User: My target is an RNA-binding S4 domain-containing protein from Actinomycetota, possibly just one domain of it: MGGGGDRAGCVIVAAVQEIPIRGHMIRLGQLLQHAGLADSGGAAKQLLLDGAVTVNGEPEARRGRQLHPGDVVTVEGASVRLT

My starting binder is an antibody Fv, numbered sequentially along each chain: VH: EVQLQESGPSLVKPSQTLSLTCSVTGDSITFVAWSWIRKFPGNKLEYMGYINIFGRTKYHPSLKSRISITRDTSKNQYYLQLNSVTTEDTATYYCARGNLEYWGQGTSVTVSS VL: DIVLTQSPATLSVTPGDSVSLSCRASQSVENKLHWYQQKSHESPRLLIKYASESLSGIPSRFSGSGSGTDFTLSINSVETEDFGMYFCQQSYSSPLTFGGGTKLEIK

Where is the site?

Expert: It spans helical residues such as target Q33, H34 and K45, strand residues Q17 to P20 and A78 to V80, and loop residues including R22, G36 to S40 and R63. All structures and effects on binding here are computed predictions, not measurements.

User: How does VH F54->I look for binding?

Expert: Poor; predicted binding deteriorates. In CDR-H2, the F54 ring rests against target Q17, L37, A78 and V80, while isoleucine only grazes Q17 and A78. VH I53 picks up L37, but the smaller side chain probably underfills this largely hydrophobic patch.

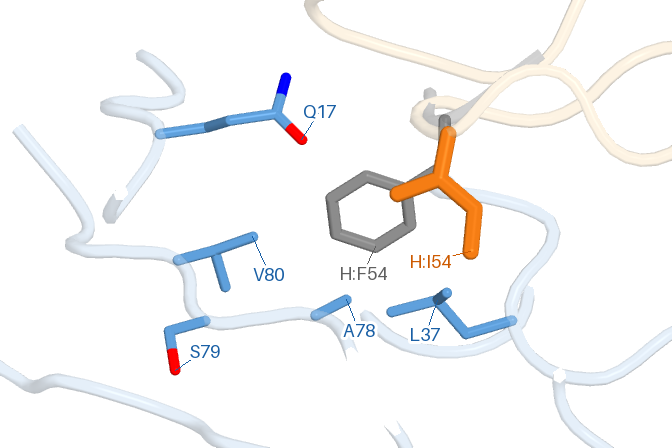
VH F54->I beside target Q17, L37, A78 and V80, with the old side chain gray, the new one orange and target residues blue. Only one of the repeated predictions is pictured each time, with dashes for its possible hydrogen bonds; the text counts only contacts that most of the models share.

User: My colleague thinks VH F31->Y, V32->Y and A33->Y with VL L96->Q weaken binding. Is that true?

Expert: Yes, predicted binding is far weaker. Originally, VH F31 touches target I19 and P20, VH V32 and A33 meet H34, and VL L96 brushes D39 and S40. The variant has no reliable placement; the tyrosines may crowd CDR-H1, but no edit is isolated.

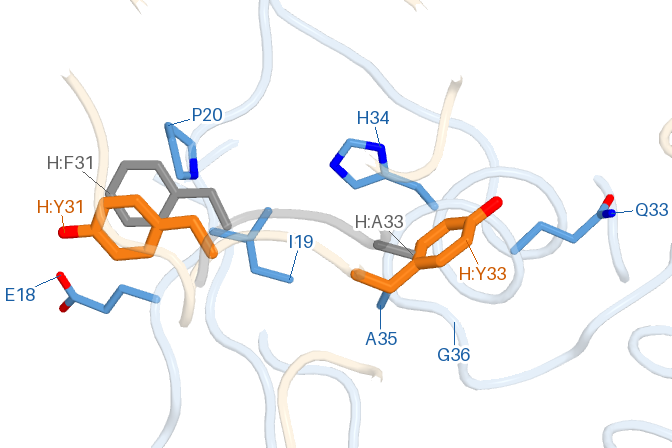
VH F31->Y and A33->Y near target I19, P20 and H34.

User: After VL E53->Q, does the binder attach better?

Expert: No, it is predicted to attach about as before. Neither side chain keeps a lasting target contact from this CDR-L2 position, so the charge seems to matter little. The start remains the best design so far.

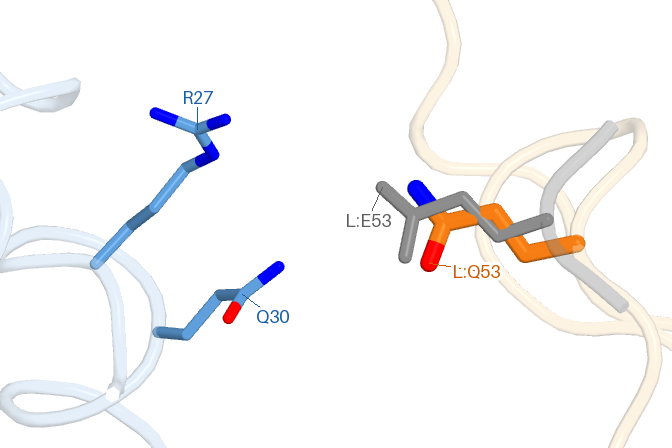
VL E53->Q with target R27 and Q30.

User: What is the expected affinity change for VH Y50->K with VL Y50->F?

Expert: A decrease is expected. VH Y50 hydrogen-bonds to the target's G36 backbone and lies against G36 and D39. Lysine bonds to the A38 backbone instead and touches D39 without a salt bridge. VL 50 loses faint contacts with target Q30 and Q33. Either edit could be responsible.

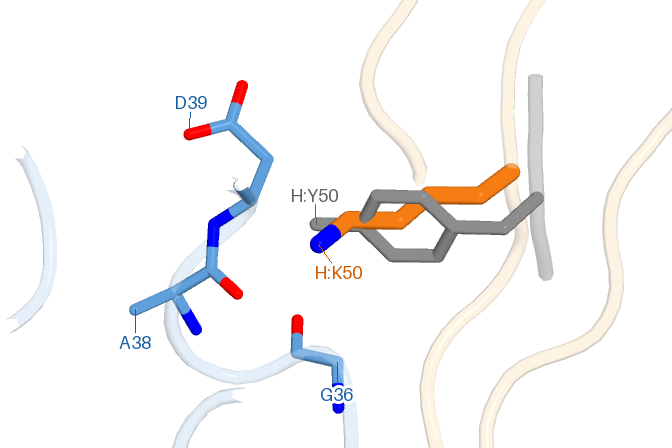
VH Y50->K beside target G36, A38 and D39.

User: Would VH F31->G with VL L96->F be a stronger or weaker candidate?

Expert: Much weaker, the predictions suggest, with no dependable binding arrangement. Glycine removes the ring that meets target I19 and P20, while phenylalanine adds bulk near D39 and S40. Their effects cannot be separated.

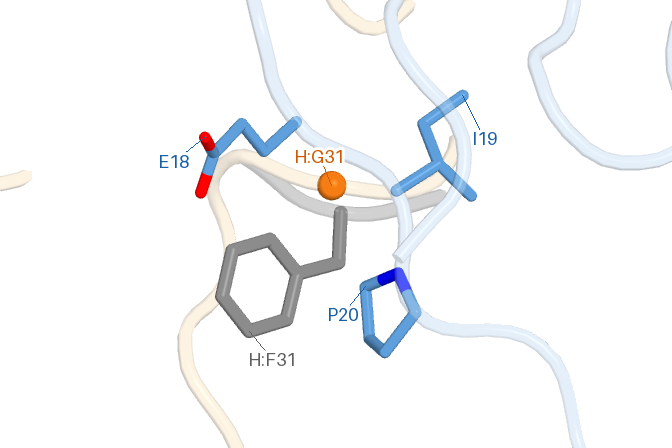
VH F31->G near target E18, I19 and P20.

User: Do VH F31->Y and G98->P with VL S91->L and S94->T compromise recognition?

Expert: Yes, predicted recognition suffers. VH Y31 keeps target P20 but loses I19, while VH P98 and N99 engage H34 more. In CDR-L3, position 91 loses its backbone hydrogen bond to target Q33, position 94 trades its bond to D39 for simple contact, and Y92 stops nestling against G42. These losses plausibly outweigh the gains.

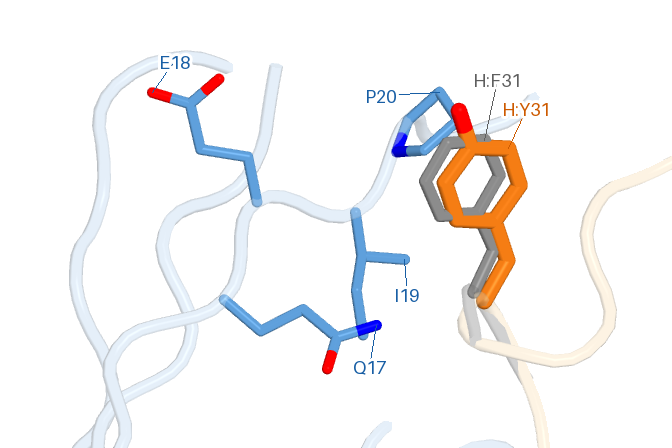
VH F31->Y near target I19 and P20.

User: How does VH F54->Y with VL L96->F look?

Expert: Very poor; predicted binding falls sharply, and the new contacts are too uncertain to read. Tyrosine may bring a hydroxyl against hydrophobic target L37 and V80. However, VL L96->F also appears in an earlier large drop, so it is equally suspect.

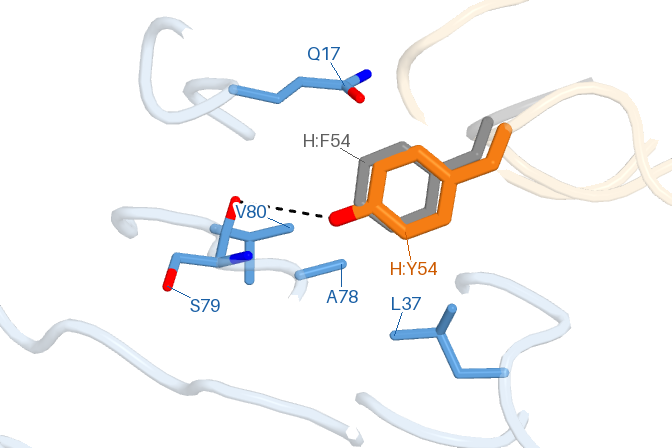
VH F54->Y beside target Q17, L37, A78 and V80.

User: My colleague expects VH F31->I with Y59->R to bind more poorly than the best design so far. Do you agree?

Expert: Yes, the prediction agrees. VH I31 retains target P20 but not I19, and VH F54 slips off V80, which may loosen the fit along the strands. VH 59 has no persistent contact either way, though an indirect effect is possible.

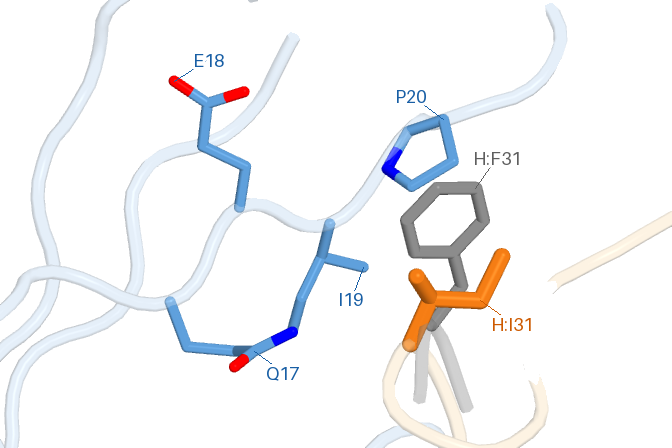
VH F31->I near target I19 and P20.

User: Does the binder attach better after VH I53->M, G55->L and T57->I with VL E30->Q?

Expert: No, far less well in the prediction, which finds no trustworthy arrangement. VH I53 normally sits against target A35, their backbones hydrogen-bonded, while VH G55 and T57 lack steady contacts. Neutralizing VL E30 removes the charge that pairs with target K45 and R63. That loss or a distorted CDR-H2 could explain the drop.

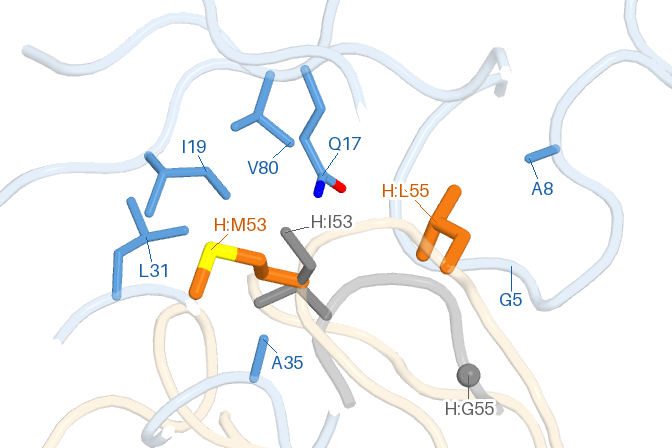
VH I53->M and G55->L with target Q17, I19, A35 and V80.

User: What affinity change is expected for VH A33->K?

Expert: A predicted increase, making this the best design so far. Alanine offers only a backbone hydrogen bond with target H34. Lysine keeps it, lays its long chain along Q33 and G36, and bonds to the Q33 backbone. An amine probably suits the exposed carbonyls at this helix end.

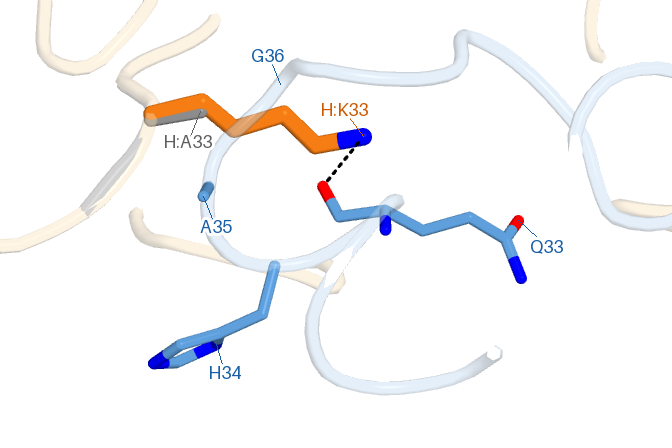
VH A33->K beside target Q33, H34, A35 and G36.

User: Building on that, is VH N99->S with VL Y92->P stronger or weaker?

Expert: Far weaker, as modelled. In CDR-H3, N99 hydrogen-bonds to the target's Q30 and H34 backbones and leans on Q33 and H34; serine bonds only to H34. Proline, lacking a backbone NH, loses VL 92's bond to target S40 but keeps G42. VH K33 also stops lying along Q33, and a new bond from VH I53 to Q17 evidently cannot compensate.

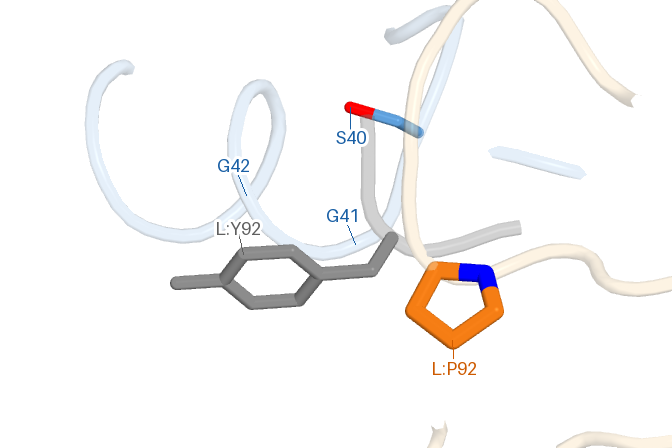
VL Y92->P beside target S40, G41 and G42.

User: Does VH N99->R with VL S91->N compromise recognition?

Expert: No, predicted recognition is essentially unaffected. Arginine rests against target Q30, Q33 and H34 without asparagine's hydrogen bonds, while VL N91 adds a bond to Q33 and keeps its backbone link to G41. Loss and gain may cancel, and neither edit is carried forward.

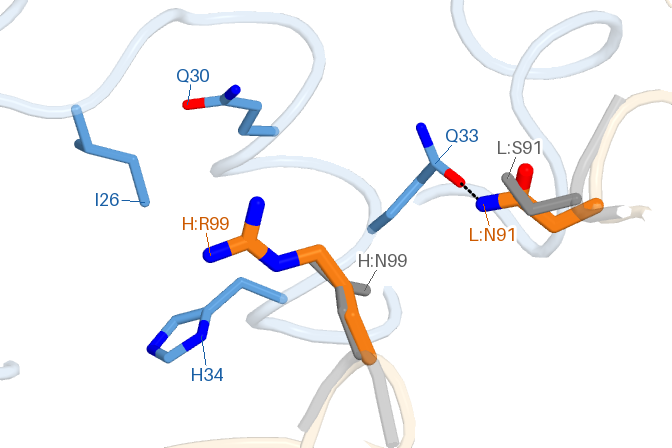
VH N99->R and VL S91->N with target Q30, Q33 and H34.

User: How does VH V32->A with VL Y92->Q look?

Expert: Promising: predicted binding improves, and both edits join the best design so far. VH A32 still touches target H34, and VL Q92 preserves the backbone bonds to S40 and G42. VH F31 gains a backbone bond to H34, perhaps because alanine lets the loop settle closer, though neither edit is tested alone.

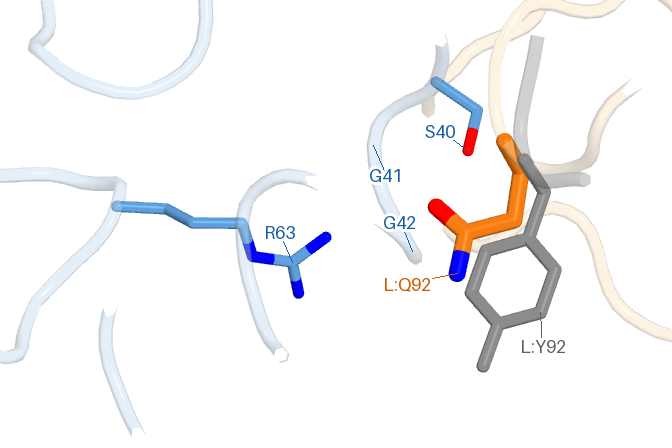
VL Y92->Q beside target S40, G41, G42 and R63.

User: My colleague suspects VH I53->F with N99->Y binds more poorly than that design. Is it so?

Expert: Yes, much more poorly by prediction, with no credible placement. VH I53 now fits among target Q17, I19 and A35, and VH N99 bonds to the Q30 and H34 backbones. A ring may fit badly at either position.

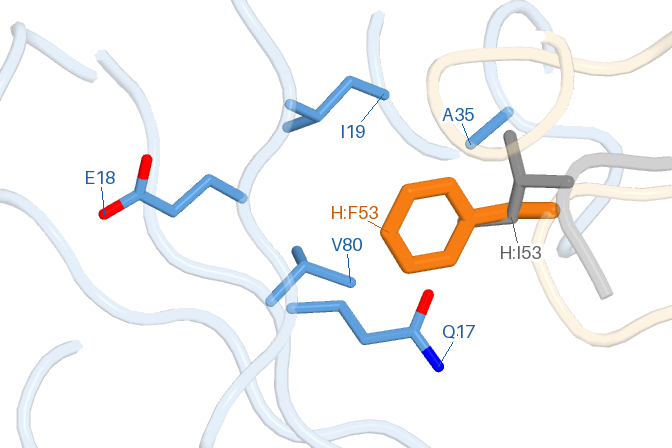
VH I53->F near target Q17, I19 and A35.

User: Does it attach better after VH F31->S and K58->S with VL K32->Q and L55->E?

Expert: Yes, it is predicted to attach better, and all four edits are kept. VH S31 preserves the contacts with target P20 and H34, so a ring is not essential there. VH K58, initially salt-bridged to target D39, by now only skims it; serine hydrogen-bonds to it, as does VH Y50. VL Q32 removes a positive charge near target R63, bonds to Q33 and touches G41. VL E55 forms a salt bridge with target R22, which leucine did not engage. Better charge matching probably helps, but the credit is shared.

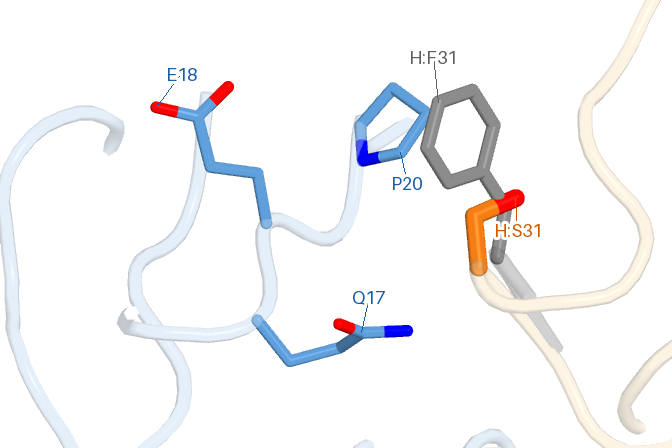
VH F31->S near target Q17, E18 and P20.

User: Which design is best overall?

Expert: That last variant, predicted to bind far better than the start, with a confidently modelled interface. It carries VH F31->S, V32->A, A33->K and K58->S, plus VL K32->Q, L55->E and Y92->Q: VH: EVQLQESGPSLVKPSQTLSLTCSVTGDSITSAKWSWIRKFPGNKLEYMGYINIFGRTSYHPSLKSRISITRDTSKNQYYLQLNSVTTEDTATYYCARGNLEYWGQGTSVTVSS VL: DIVLTQSPATLSVTPGDSVSLSCRASQSVENQLHWYQQKSHESPRLLIKYASESESGIPSRFSGSGSGTDFTLSINSVETEDFGMYFCQQSQSSPLTFGGGTKLEIK

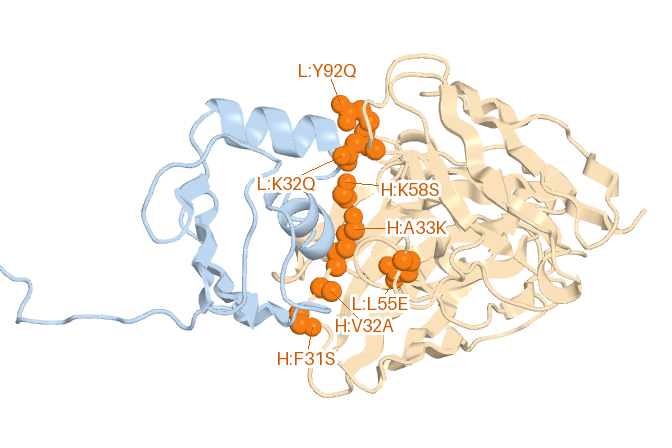
The final complex, with the target pale blue, the binder pale orange and side chains changed from the start as orange spheres.

User: What does this target want from a binder?

Expert: The predictions favor hydrogen bonds to its backbone around Q33 to G36, made by VH K33, Y50, N52, I53 and N99, and around S40 to G42, made by the backbones of VL 91 and 92. Lysine at VH 33 is the only gain traced to a single edit. VH 54 prefers phenylalanine to isoleucine against target L37 and A78, while VH 31 and 32 can be small.

Around that core, they favor acidic VL 30 and 55 facing target K45, R63 and R22, and neutral polar groups at VL 32 and VH 58 for target Q33 and D39. On evidence from combined edits only, they discourage a positive charge near target R63, proline at VL 92, aromatic rings at VH 32, 33, 53 or 99, and replacing VL L96.